# Designing a minibinder for a Pseudomonas NUDIX domain-containing protein

The target is a NUDIX domain-containing protein from Pseudomonas.

Target sequence: MKLYFLENITSKIKSILGSPSLGVKAVIFNNKQQVLLIQHTYRVGWHLPGGGIIAGETPRGAVCREVLEETGLTISNPLLTSVLLNKWRYQHDYVLLYKVTDFLGFPEIQDHHEIENIGWFNLNRLPDGITSSTRSRISEILNGDNQNDHW

Starting binder sequence: SEEIEAAKKAINEEAFELDALLLKYRRKHKRAREAGDEEAADETFAIVLAVRQLRRETRAAGRKIGFEYKPGPVPPGWADLTIEEIRARNR

Computed backbone of the complex, before any changes:
Amino acid sequence: MKLYFLENITSKIKSILGSPSLGVKAVIFNNKQQVLLIQHTYRVGWHLPGGGIIAGETPRGAVCREVLEETGLTISNPLLTSVLLNKWRYQHDYVLLYKVTDFLGFPEIQDHHEIENIGWFNLNRLPDGITSSTRSRISEILNGDNQNDHW
Amino acid sequence: SEEIEAAKKAINEEAFELDALLLKYRRKHKRAREAGDEEAADETFAIVLAVRQLRRETRAAGRKIGFEYKPGPVPPGWADLTIEEIRARNR
């Protein structure tokens, strides 16, 4: 029986804040030349689905879990394209970026505490609220260019 | 068994406490951004990310014992409580 319910949540938060972090992100394309983006409740803009890796979890397992938890999609065969250093304090220190073209289901918000909106966007008309970094990473994946080391 | 059911209850309560903390720090972060207080915005956003990580870990712990937490609405006023106050009310 785990005793984690006896631990102080404040101490857990402090421990996480003092540790480097790894995150995963998925660039999910459908057969209509669209990419899946989400809006979070806690920040502005449109972003790629993704999140932190859990201890004992592979990065591929993490990206499948995060996509399922955020969007309801069951993805198959995500392709790791890049490992990127993130300079921004507001995000994970390192980002593992996956290309996804094989999935089941329709996008639907699974957790309204974290996700405000989900949508498919045409690759030639990405939303104004997308960051230049996200736009560049999408373009790099489309072109097969994975030599960039920075988010 | 009683032990497994007690663990599921503890996981559910912790997950609910983390939902309340996420709402609390999302609001604090928004207010810091609107006030132009970059130091507070940085600090509160880092806490939001840490709370999100704990939520992932708590859900994973539940799944290992057959419990899938479903997020629900946070009661009004809970985002203004300290962690200790939330935990005390959740008992």

All structures and all gains or losses in binding described here are computed, and none has been checked by experiment.

## The target's His113 loop and the binder's first two helices

The first design carries Leu22Ser, in the binder's first helix, and computed binding goes up. Leucine rests against target His113, whereas the small, polar serine has no lasting contact. New interactions appear on the binder's second helix: Arg52 hydrogen-bonds to the backbone of target Gly50, Gln53 meets target Gly52, and Arg56 forms a salt bridge with target Glu70. The gain may therefore come from a shift in how the binder sits. This design becomes the parent.

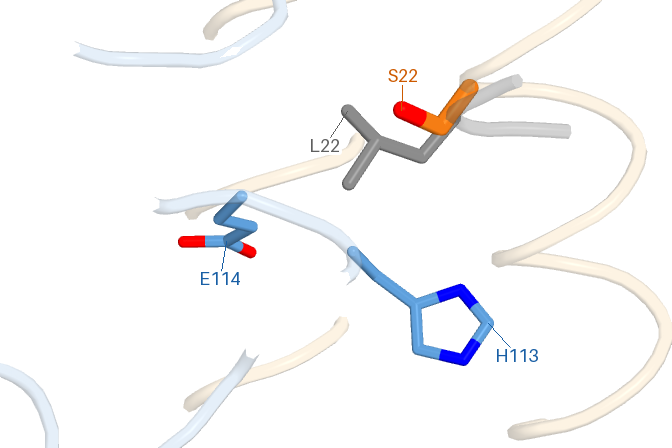
Leu22Ser beside target His113 and Glu114, with the old side chain in gray, the new one in orange and target residues in blue. Here and below, any dashes link polar atoms that lie close in one sampled model; the discussion ignores those that don't recur across predictions.

Combining Glu14Gln in the first helix with Phe45Met and Arg52Ala in the second is predicted to diminish binding. Gln14 still touches target Ile9 but lacks the charge to pair with Lys12. Met45 keeps target Arg43 and gives up Tyr42. Ala52 still touches target Tyr42, but arginine's hydrogen bonds to Tyr42 and Gly50 are gone, as are its salt bridges with Glu66, Glu70 and Glu114. That loss looks costly, though the three mutations cannot be separated. None is kept.

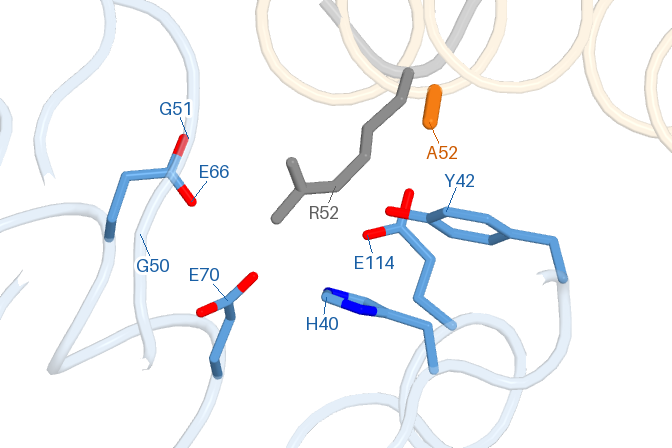
Arg52Ala with target Tyr42, Gly50, Glu66, Glu70 and Glu114.

With Ile47Arg, in the second helix, the design ranks lower than the parent. Isoleucine only grazes target Ile13 and Leu17, while the longer arginine lies against Leu17. Despite some new contacts elsewhere, binder Arg52 loses its hydrogen bond to target Gly50, and binder Arg56 its salt bridges with target Glu70 and Glu114. These losses may outweigh the added packing, and the parent stays.

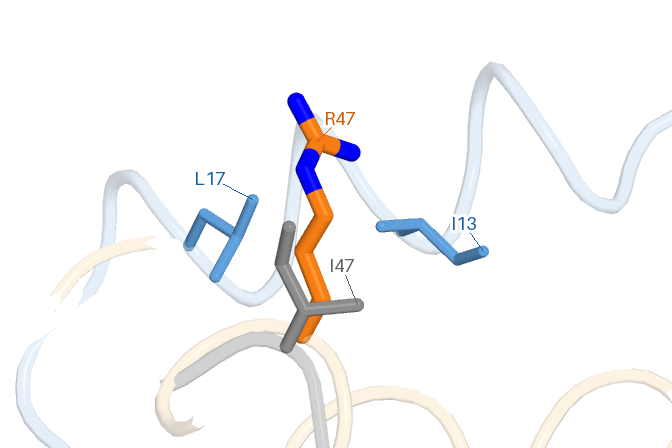
Ile47Arg next to target Ile13 and Leu17.

## The binder's loop and the edges of the interface

Predicted binding is weaker with Gly72Gln, in the loop after the binder's second helix. The parent's glycine just brushes target His113. The mutant cannot be placed reliably on the target, so its contacts are unknown. Glycine may allow a backbone shape or a close approach that glutamine does not, and it is retained.

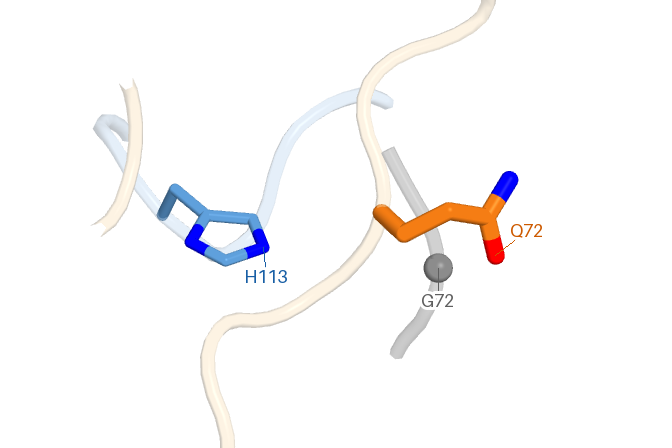
Gly72Gln, laid onto the parent's pose, near target His113.

A design joining Ala46Gly in the second helix with Pro71Phe and Pro73Arg in the loop also ranks lower. In the parent, Pro71 rests on target Asp111, while Ala46 and Pro73 lightly touch target Leu17 and His112, respectively. The mutant's position is uncertain. Adding glycine to a helix and removing loop prolines could each loosen the binder, but no single cause can be assigned, and all are dropped.

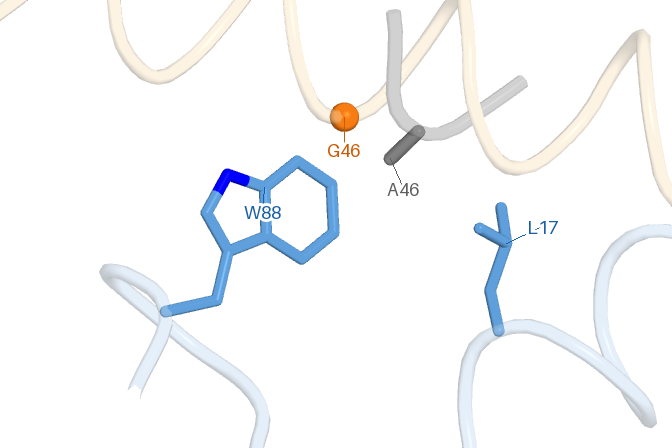
Ala46Gly, laid onto the parent's pose, with target Leu17 and Trp88.

Arg63Pro, late in the second helix, sends computed binding down. Arginine forms a salt bridge with target Glu69, although it also lies near the like charge of target Arg65. Proline makes no stable contact and tends to disrupt helices. Binder Asp42 also loses its salt bridge with target Arg89. The mutation is not kept.

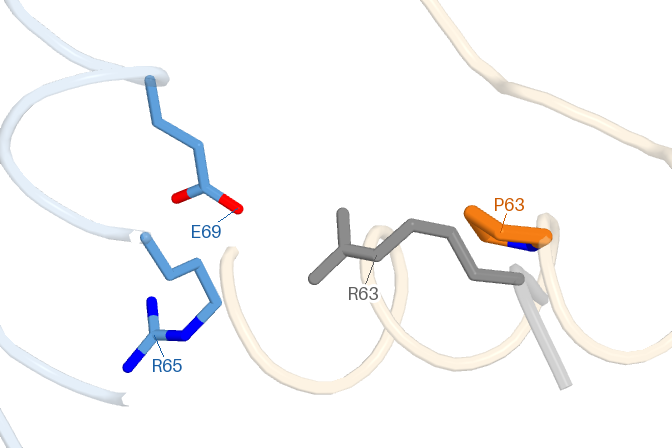
Arg63Pro opposite target Arg65 and Glu69.

At the same position, Arg63Tyr is predicted to bind much more weakly than the parent. No dependable model of this complex emerges, so the size of the drop is unexplained. Both replacements remove the positive charge, which suggests that pairing with target Glu69 is worth the proximity of target Arg65. Arg63 stays.

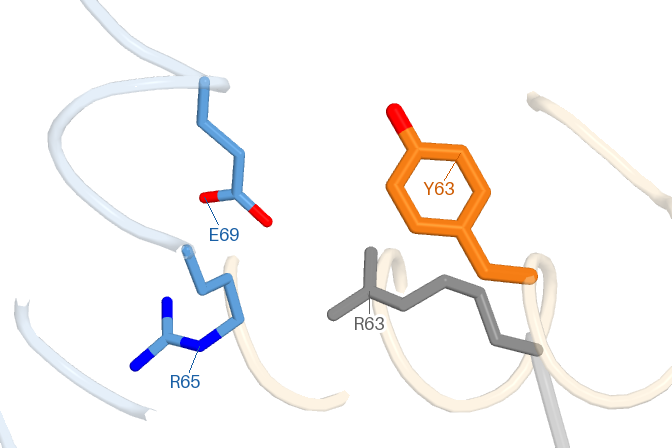
Arg63Tyr with target Arg65 and Glu69.

Back in the first helix, Glu14Leu is predicted to diminish binding. Leucine touches target Ile9 as glutamate does, but cannot form the salt bridge with target Lys12. A hydrophobic side chain seems a poor trade for that charge pair, and the parent keeps Glu14.

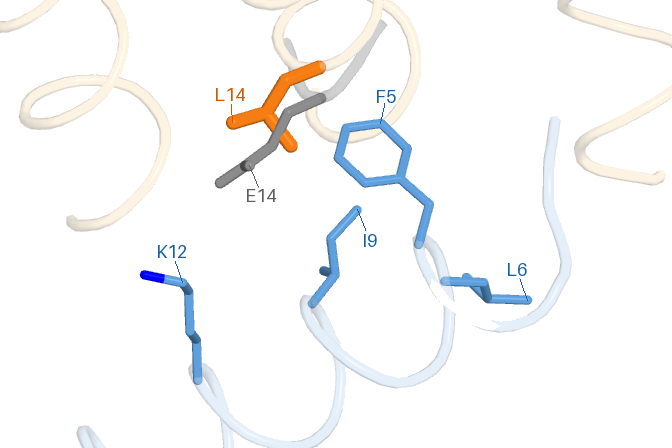
Glu14Leu among target Phe5, Leu6, Ile9 and Lys12.

Pairing Glu57Gly in the second helix with Val74Phe in the loop makes computed binding fall sharply. In the parent, Glu57 lies against target Ile54, and Val74 against target His112 and His113. The mutant has no trustworthy placement. Glycine could weaken the helix, or phenylalanine could crowd the histidines, and this design cannot distinguish the two. Both mutations are discarded.

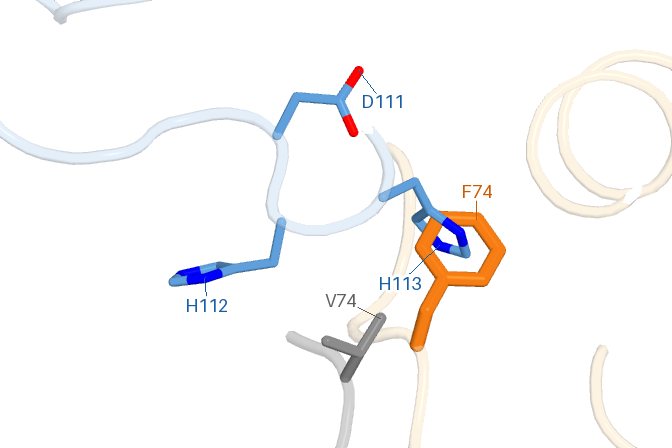
Val74Phe, laid onto the parent's pose, beside target Asp111, His112 and His113.

Trp78Asn, further along the loop, leaves predicted binding about the same. Tryptophan hardly reaches target His113, and asparagine has no consistent partner. Binder Arg59 also stops touching target Glu69, without evident cost. The large ring seems to add little to the interface, and the parent is unchanged.

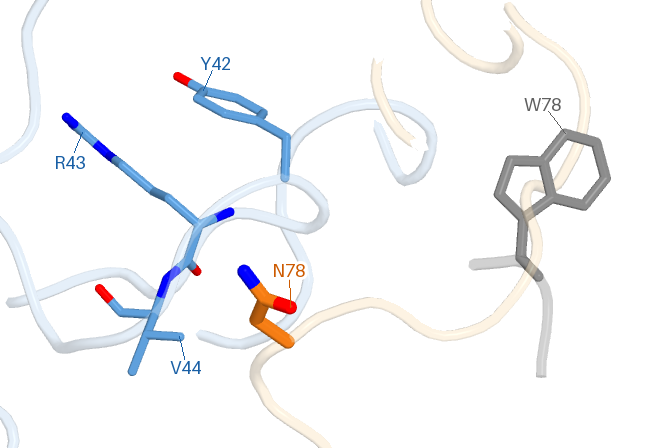
Trp78Asn, with the parent laid onto the new pose and target Tyr42, Arg43 and Val44 drawn.

## The target's acidic patch, Tyr42 and His113

The design with Arg56His, in the second helix, is predicted to bind more weakly. Arginine, though close to target Arg65, forms salt bridges with target Glu66, Glu70 and Glu114. The shorter, mostly neutral histidine hydrogen-bonds to Glu66 and Glu114 instead. These acids appear to favor a full positive charge on a long side chain, so Arg56 remains.

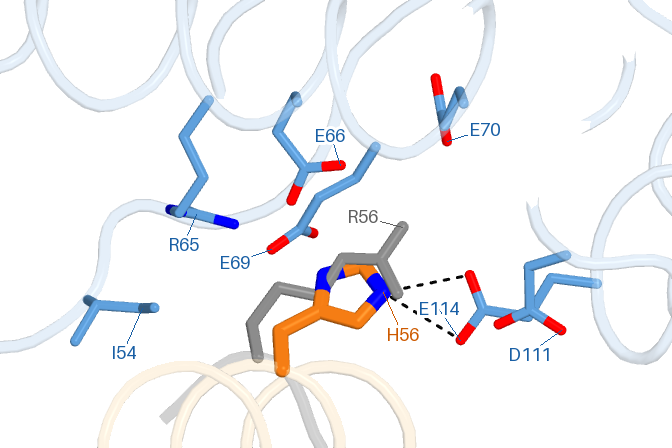
Arg56His with target Arg65, Glu66, Glu70 and Glu114.

Together, Ser22Phe in the first helix, Arg59Lys in the second and Trp78Gln in the loop are predicted to boost binding. Where serine has no partner, the phenylalanine ring packs against target Tyr42, His113 and Glu114. Lys59 trades arginine's contact with target Glu69 for a salt bridge with target Asp111, and Gln78 stays clear of the target. The broad aromatic contact, which leucine also lacks, is a plausible contributor, but no mutation is tested alone. All three enter the new parent.

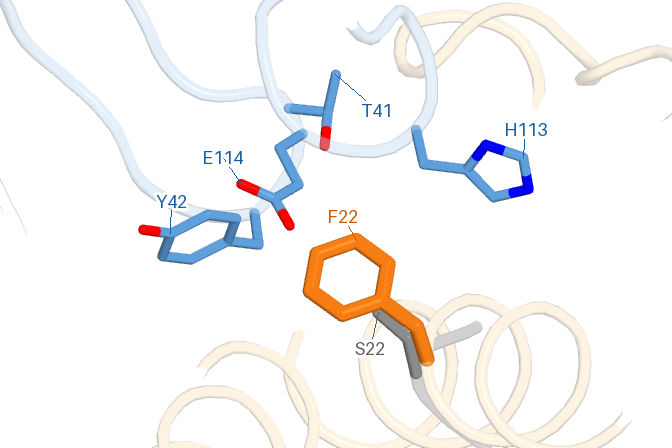
Ser22Phe among target Thr41, Tyr42, His113 and Glu114.

Phe22Arg with Arg89Lys, the latter in the binder's third helix, ranks far lower. Arg22 touches target His113 and hydrogen-bonds to its backbone, but gives up the ring's packing on Tyr42 and Glu114. Binder Leu23 also loses target His113, and binder Lys59 its salt bridge with target Asp111. Neither side chain at binder position 89 engages the target, so position 22 is the likelier cause. Since serine is tolerated there, arginine may disturb its neighbors as well as removing the ring. The parent stands.

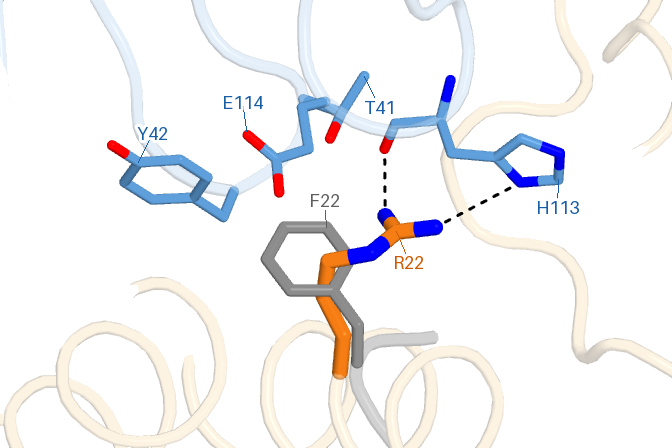
Phe22Arg with target Thr41, Tyr42, His113 and Glu114.

## The target's N-terminal helix and the rim of the site

Ile47Arg is tried again on the present parent, and predicted binding is stronger. Arginine again turns a glancing contact with target Leu17 into real packing, presumably through the hydrocarbon part of its side chain. This time no contacts are lost elsewhere. The parent now differs at positions 22, 59 and 78, so the mutation's effect appears to depend on its background. Arg47 is carried forward.

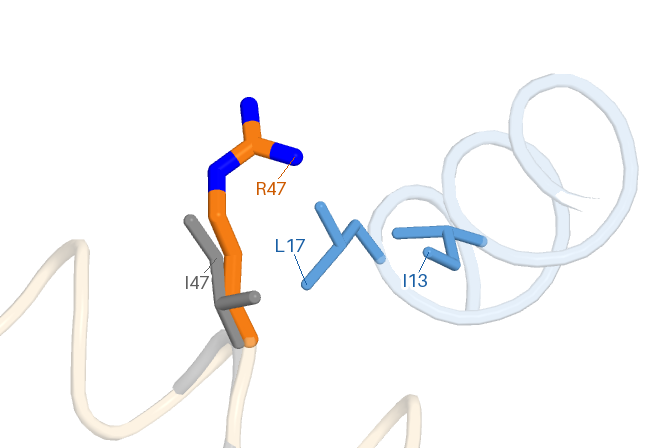
Ile47Arg on the Phe22 parent, beside target Ile13 and Leu17.

Asp80Thr, in the binder's loop, makes no appreciable difference to computed binding. Aspartate sits near the like charge of target Glu116, and threonine makes no persistent contact. Any repulsion relieved is probably minor, and the mutation is not adopted.

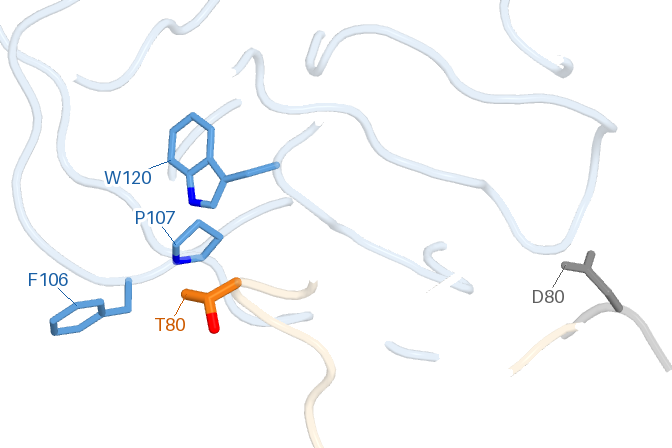
Asp80Thr, with the parent laid onto the new pose and target Phe106, Pro107 and Trp120 drawn.

Repeating Glu14Leu on this parent yields much weaker predicted binding. As before, the contact with target Ile9 survives and the salt bridge with target Lys12 disappears. The contacts do not explain the larger penalty, but both backgrounds point to the value of an acid here. Glu14 is retained.

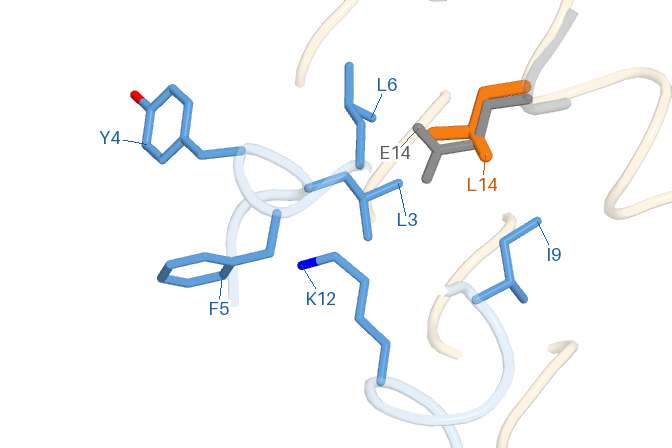
Glu14Leu with target Phe5, Ile9, Lys12 and their neighbors.

With Phe45Tyr, in the second helix, the design ranks about level with the parent. Both rings pack against target Tyr42 and Arg43. Tyrosine adds a hydrogen bond to Arg43 but loses the contact with target Tyr90, and these changes may cancel. Phe45 stays.

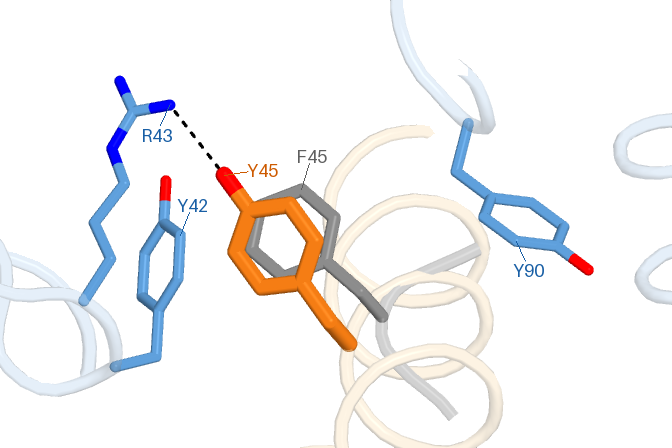
Phe45Tyr against target Tyr42, Arg43 and Tyr90.

Glu13Lys in the first helix, combined with Lys59Arg in the second, is predicted to bind more tightly. Neither residue at binder position 13 holds a contact with the target. Lys59 pairs only with target Asp111, whereas arginine's broader charged group bridges Asp111 and Glu69, although binder Arg56 loses its salt bridge with target Glu70. The added pairing may account for the gain, but the charge reversal at position 13 could also act at a distance. Both mutations are kept.

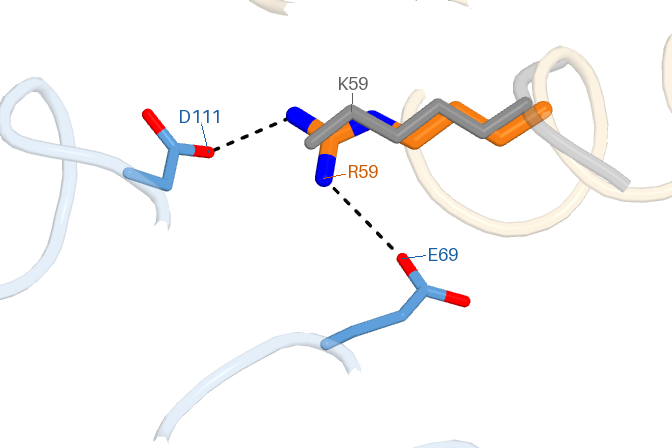
Lys59Arg with target Glu69 and Asp111.

## The whole interface

The design with Glu13Lys and Lys59Arg is the best overall. It ranks far higher than the starting binder, and its interface is modelled with confidence. Its net mutations are Glu13Lys, Leu22Phe, Ile47Arg and Trp78Gln, with position 59 back at its original arginine.

Final binder sequence: SEEIEAAKKAINKEAFELDALFLKYRRKHKRAREAGDEEAADETFARVLAVRQLRRETRAAGRKIGFEYKPGPVPPGQADLTIEEIRARNR

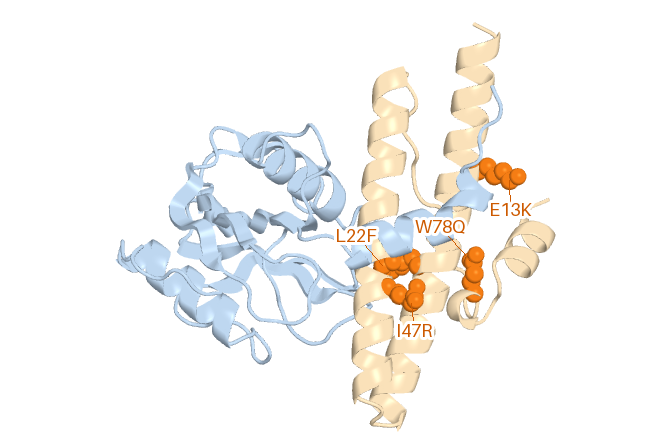
The final complex, with the target in pale blue, the binder in pale orange and side chains that differ from the start as orange spheres.

The predictions favor a row of arginines on the binder's second helix, facing the target's Glu66, Glu69, Glu70, Asp111 and Glu114. Binder positions 52, 55, 56, 59 and 63 supply these charges, with single mutations supporting 56 and 63 most directly. Opposite target Lys12, they favor an acid at binder position 14.

Around target Tyr42, the preferred designs place aromatic rings: phenylalanine at binder position 22, which also reaches target His113, and phenylalanine or tyrosine at 45. Binder Ala50, Val51 and Leu54 cover the target's Ile13, Ile16 and Leu17, though they are never varied. Arginine at 47 adds packing there, but is favored only in the later background. Binder positions 78 and 80 appear tolerant.

The predictions disfavor removing the charges at binder positions 14, 56 and 63, or replacing Gly72 with glutamine. On the evidence of combined mutations, they also argue against arginine at 22, alanine at 52, glycine in the second helix and bulkier residues at 71, 73 and 74.